# Side-chain changes in a minibinder against an SMI1/KNR4 family protein

The target was an SMI1/KNR4 family protein from Flavobacteriaceae.

Target sequence: MMTPKMPINKIGEEKWINKLTDFLAEYDVDVESLNFTSKYQLPFDMALYYKNFGGIESSDYMYNLYTPDKFIEIENSDWEFINEYFSDIEKNRFIVFGESPANDPLCLDLKTEEIYLFSHDPIKKEKVFENFTQYLKYEIIETQKLFGDIESDKNEELKYHQEFLGGSNIDYKFRLMKFC

Starting binder sequence: HKLSKEVQDKIEKLIGQIEEQSAKIEKRIERVYKKRGGTLSKSSLEHIDLQIAQSMGYMVYLAKKIIELAEEEAKQ

Backbone model:
Amino acid sequence: MMTPKMPINKIGEEKWINKLTDFLAEYDVDVESLNFTSKYQLPFDMALYYKNFGGIESSDYMYNLYTPDKFIEIENSDWEFINEYFSDIEKNRFIVFGESPANDPLCLDLKTEEIYLFSHDPIKKEKVFENFTQYLKYEIIETQKLFGDIESDKNEELKYHQEFLGGSNIDYKFRLMKFC
Amino acid sequence: HKLSKEVQDKIEKLIGQIEEQSAKIEKRIERVYKKRGGTLSKSSLEHIDLQIAQSMGYMVYLAKKIIELAEEEAKQ
């Protein structure tokens, strides 16, 4: 088993733009810079990522990431199960910035800067990342798996996600998209 | 029996979402296939299988919603 490459430790570190650009180019991940204007006060790392790499909607990651003009409060979104099962959710708190392969909304908690997945099956709101930097590191690992550059059994996969990403109180089945 | 225009529009939207999910899977397979010289490793196939399973779960959910819409209309 090869250990995943991790080109950056932290968004905003020295030469992080060059390091991430080189990695994304190696895997043909389409990105553009953006003249960023967001109506939401985004976490520093997330705003910095989008300014440099968020000029187009990403469909090359595990999740689809929207451009900032498409970000929307979860309660104002078109997901039918949100209105049905999460109608009491605190307004103006959860901002949808992407979707999973199961078309479930990936959300930023504006209050804590944590990242949640709202799943339609099972019906569940679950924290999946502590912050945007941790989410990006997840996508870096999953990209390498997709292209066959790392291979692991289930235990090895869990170990290196825990080692590189961490996260207390994380349901790793939800983080790894290995539910249902 | 005949569905109302409103229900027909909702069903059409759900069908479009199913088609969109299928297209996303196809694009990802093509991207990896091209990059890896026309081959897919075991790891790549397992990763794609996970995404297919997630997308199929959503497509089944959408199909169930279509059936529910049709059954609800028939009760009226």

All structures and binding outcomes described here were predicted by a model, and none was measured experimentally.

## 1. R36->K and Y61->I

With R36->K and Y61->I, the binder was about as likely to bind, by the model, as its parent (the best design so far, here the starting one). In helix 1, K36 reproduced arginine's salt bridge to target D149 and its packing and backbone hydrogen bond with target F147. In helix 2, I61 rested against target H120 as tyrosine had. Neither change was kept.

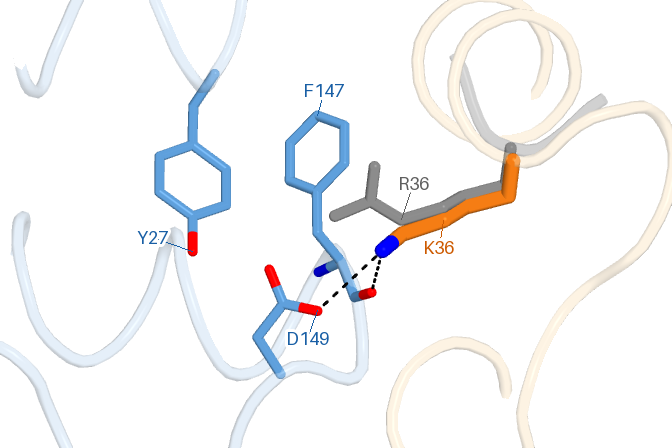
R36->K beside target Y27, F147 and D149, with the old side chain in gray, the new one in orange and target residues in blue. In every panel, a dashed line is a polar contact in that particular model; a bond that most other predictions lack is treated as absent in the text.

## 2. Q21->E and R36->Y

The helix 1 changes Q21->E and R36->Y made predicted binding less likely and were dropped. Binder position 21 remained marginal to the interface. Y36 held on to target F147 but reduced the salt bridge with D149 to a hydrogen bond, and binder K24 lost its salt bridge to target E99. The missing charge at position 36 may have mattered, although neither change was tested alone.

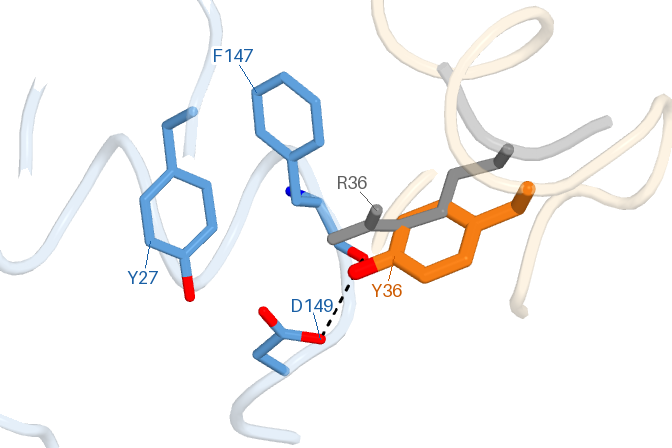
R36->Y with target Y27, F147 and D149.

## 3. R31->H and S44->I

The variant carrying R31->H and S44->I was far less likely to bind, by the model, and was discarded. Binder R31, in helix 1, had formed a salt bridge with target D60, bonded to the Y27 backbone and lain against F147. The shorter, mostly neutral histidine managed only a hydrogen bond to D60. In helix 2, I44 touched target L146 but lacked serine's hydroxyl, and the bonds to the L146 and G148 backbone disappeared. Either loss could have contributed.

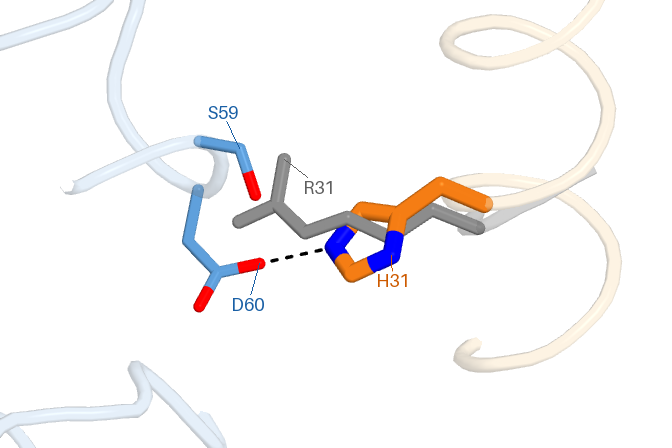
R31->H near target S59 and D60, with the old binder superimposed on the new pose.

## 4. Q21->M, S41->A and Q54->M

Together, Q21->M, S41->A and Q54->M left the binder less likely to bind in the model, so the parent stayed. Binder position 21 and loop position 41 only grazed the target before and after. In helix 2, M54 still met target P101 and A102 but lost glutamine's packing and backbone hydrogen bond with M177, a plausible but unproven cause of the decline.

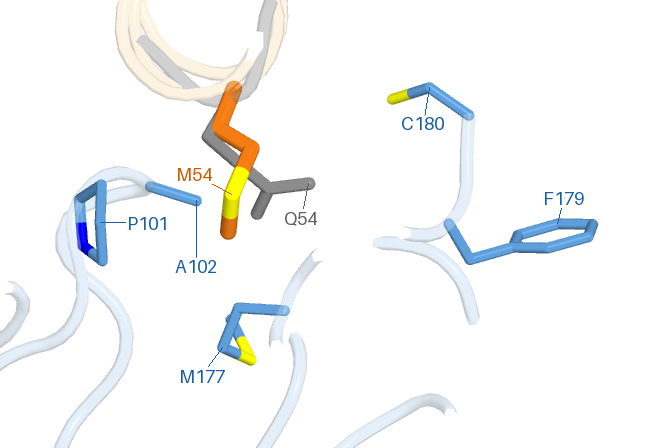
Q54->M among target P101, A102, M177, F179 and C180.

## 5. R28->Q, K35->F and H47->F

The model judged binding less likely after R28->Q, K35->F and H47->F, and the variant was set aside. Each change removed hydrogen bonds to the target backbone: at S59 and Y61 for Q28, E26 for F35, and E142 for F47. The phenylalanines preserved some packing, but F35 could not replace lysine's salt bridge to target D28. The individual effects could not be separated.

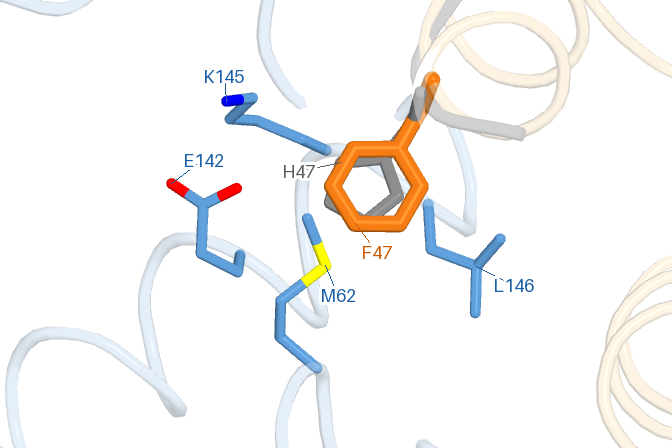
H47->F with target M62, E142, K145 and L146.

## 6. V32->L, K35->L and R36->Q

Combining V32->L, K35->L and R36->Q in helix 1 gave a variant less likely to bind, by the model, and it was not retained. Binder L32 touched target L146 but no longer F147. The neutral L35 and Q36 gave up the salt bridges to target D28 and D149, respectively. This suggested that the acidic residues around F147 favored positively charged partners.

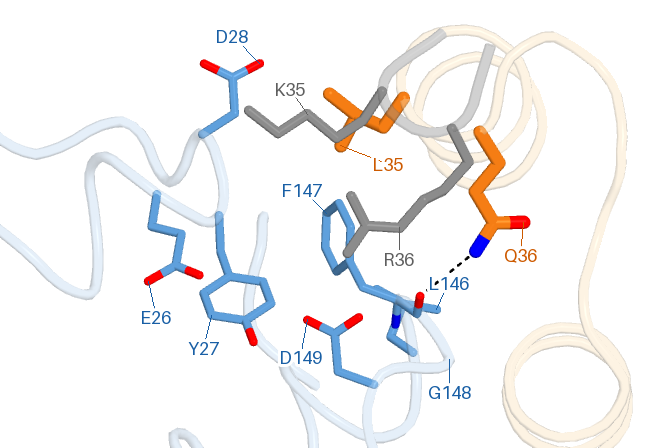
K35->L and R36->Q near target E26, D28, F147 and D149.

## 7. Y58->S

Y58->S, in helix 2, left the predicted likelihood of binding about the same and was not adopted. Serine lost tyrosine's contacts with target N103 and H120, but stayed against A102 and bonded to its backbone. Binder K13 also gained a salt bridge to target D78. Either the ring contributed little or the new contacts offset its removal.

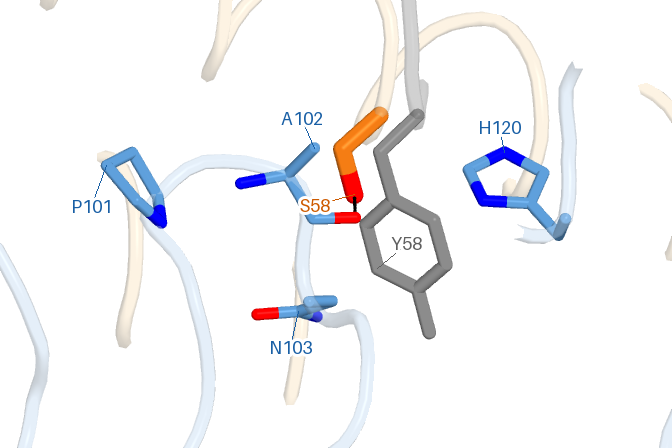
Y58->S beside target P101, A102, N103 and H120.

## 8. Q21->T

After Q21->T, the binder was about as likely to bind as before, by the model, and the parent stood. Glutamine had only brushed target P101 and N103, and threonine made no lasting contact, consistent with a peripheral position.

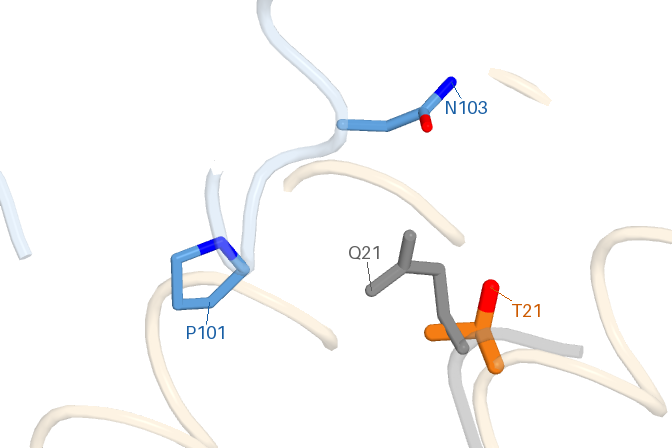
Q21->T near target P101 and N103.

## 9. R36->K and L50->V

Pairing R36->K with L50->V made the binder more likely to bind, by the model, and this variant became the parent. K36 again preserved arginine's contacts. In helix 2, L50 had leaned on target M177, whereas the smaller, branched valine also met M62 and K178. Binder S43 and S44 gained contacts with target K145, perhaps because the helix settled closer. Since variant 1 had included R36->K without benefit, L50->V was the likelier contributor, though it was never tested alone.

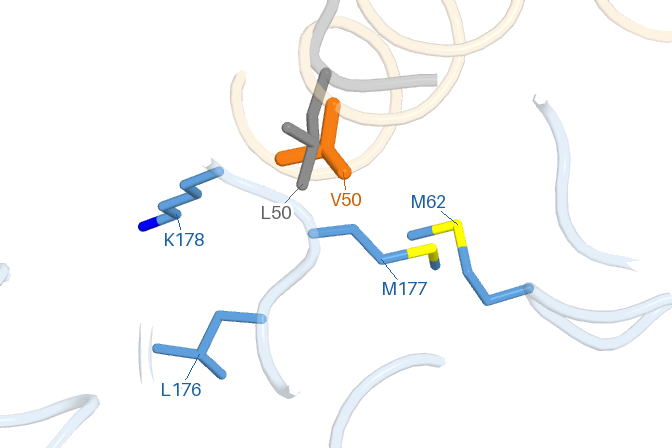
L50->V among target M62, L176, M177 and K178.

## 10. Q21->L and R31->Y

Predicted binding became far less likely with Q21->L and R31->Y, and both were rejected. Binder L21 made no stable contact, but little had been there to lose. Y31 merely skimmed target D28 and F147, giving up arginine's salt bridge to D60 and its bond to the Y27 backbone. Binder R28 and K35 also lost hydrogen bonds to the target backbone. Together with variant 3, this pointed to the long, charged R31 as an anchor for helix 1.

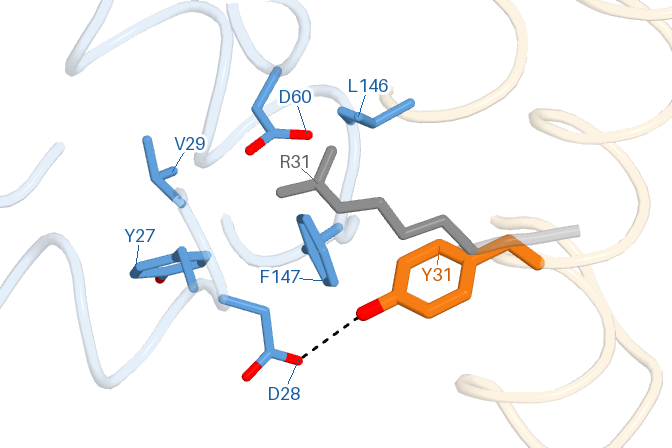
R31->Y with target Y27, D28, D60 and F147.

## 11. V32->R and I48->V

A variant with V32->R and I48->V was far less likely to bind in the model and went no further. Binder V32 and I48 had converged on target L146 from different helices, with V32 also covering F147. R32 lost the F147 contact, and the shorter V48 scarcely reached L146. Adding a charge while removing nonpolar bulk probably suited this hydrophobic patch poorly.

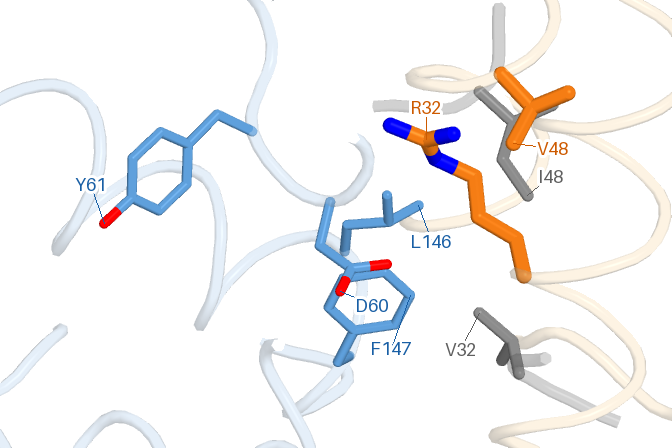
V32->R and I48->V beside target D60, Y61, L146 and F147.

## 12. H47->K

H47->K alone made binding far less likely, by the model, and the parent was retained. Histidine had nestled among target M62, E142, K145 and L146, hydrogen bonding to both the side chain and backbone of E142. Lysine formed a salt bridge with E142 but lost the backbone bond and the M62 contact, while binder I48 and V50 lost packing against target L146 and M62, respectively. The ring's shape and hydrogen bonding apparently mattered more than a complementary charge.

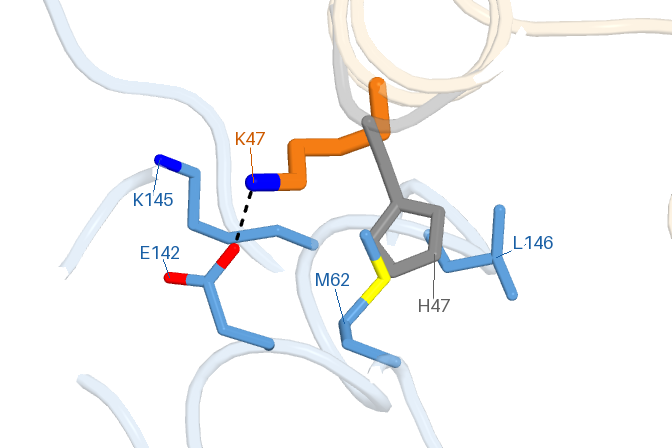
H47->K among target M62, E142, K145 and L146.

## 13. R28->Q

On its own, R28->Q produced a binder more likely to bind, by the model, and it was carried forward. Q28 stayed against target L146 but gave up arginine's bonds to the S59 and Y61 backbone. Binder K24, one helical turn away, now bonded to target N64 and the backbone of Y61 and M62, possibly because the smaller, neutral glutamine made room for it. In hindsight, the decline in variant 5 probably arose from its other changes, although its parent differed.

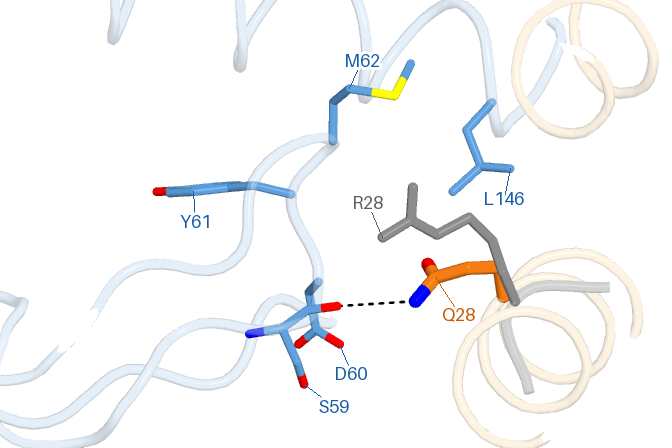
R28->Q with target S59, D60, Y61, M62 and L146.

## 14. S41->R and A53->M

The model found binding about equally likely with S41->R and A53->M, so neither was kept. In the binder's loop, R41 lay against target G148, which serine had only grazed. In helix 2, M53 lost alanine's faint contact with target C180. Larger side chains seemed to add little at these edge positions.

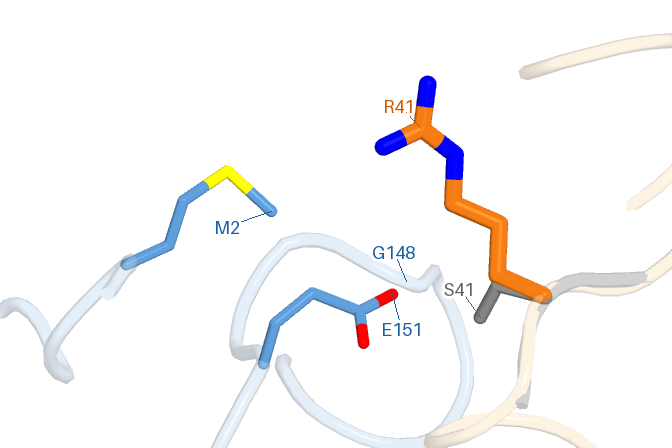
S41->R near target M2, G148 and E151.

## 15. Q54->M, G57->N and L62->E

With Q54->M, G57->N and L62->E in helix 2, the variant was more likely to bind, by the model, and replaced the parent. Binder M54 lost the backbone hydrogen bond to target M177 but, unlike in variant 4, stayed against that residue as well as P101, A102 and F179. Where glycine had offered almost nothing, N57 hydrogen bonded to target H120 and D121 and touched C180. Binder E62, like the leucine before it, made no lasting contact, while binder K65 gained a salt bridge to target E80. The asparagine's bonds offered a plausible explanation, but no variant isolated them.

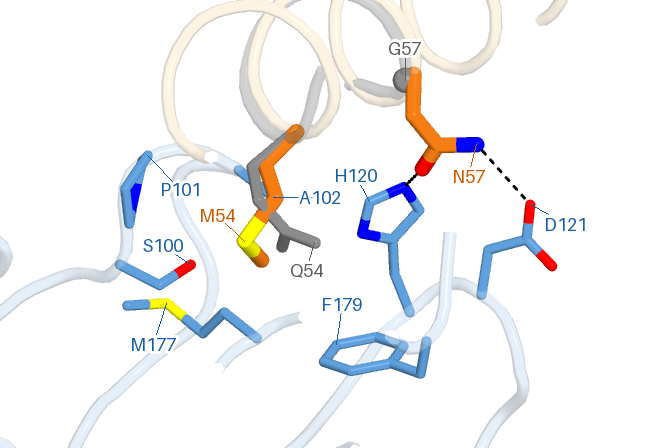
Q54->M and G57->N with target P101, A102, H120, D121, M177 and F179.

## The final design and what the predictions favored

Variant 15 was the best design overall and was far more likely to bind than the starting binder, by the model. It carried R28->Q, R36->K, L50->V, Q54->M, G57->N and L62->E.

Final binder sequence: HKLSKEVQDKIEKLIGQIEEQSAKIEKQIERVYKKKGGTLSKSSLEHIDVQIAMSMNYMVYEAKKIIELAEEEAKQ

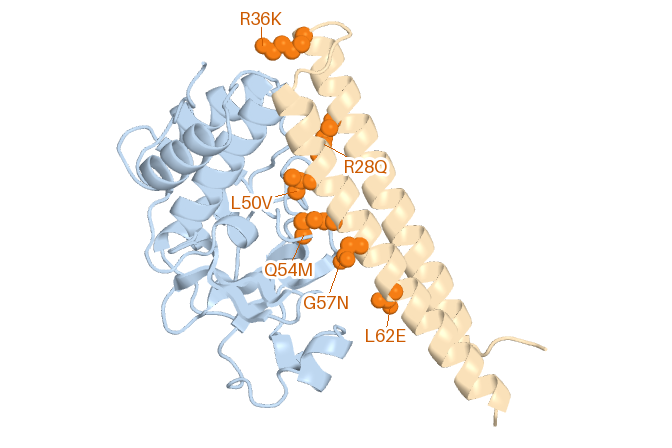
The whole final complex, with the target in pale blue, the binder in pale orange and side chains that differ from the start as orange spheres.

The predictions favored a binder that covered target L146 and F147 with nonpolar side chains, V32 and I48, and surrounded them with well-placed polar groups. The clearest case was binder H47, whose ring combined packing with hydrogen bonds to target E142. Evidence from combined changes also supported arginine at 31 for target D60, positive charges at 35 and 36 near target D28 and D149, and serine at 44 for the target backbone.

The improved designs had glutamine at binder position 28 beside K24, a compact valine at 50 against target M62 and M177, and methionine at 54 together with an asparagine at 57 that reached target H120 and D121. Binder positions 21, 41, 53, 58 and 61 each tolerated a replacement without predicted gain. The predictions argued against lysine at 47 and against variants that put a ring at 31, removed the charges at 35 or 36, or paired a charge at 32 with a shorter side chain at 48.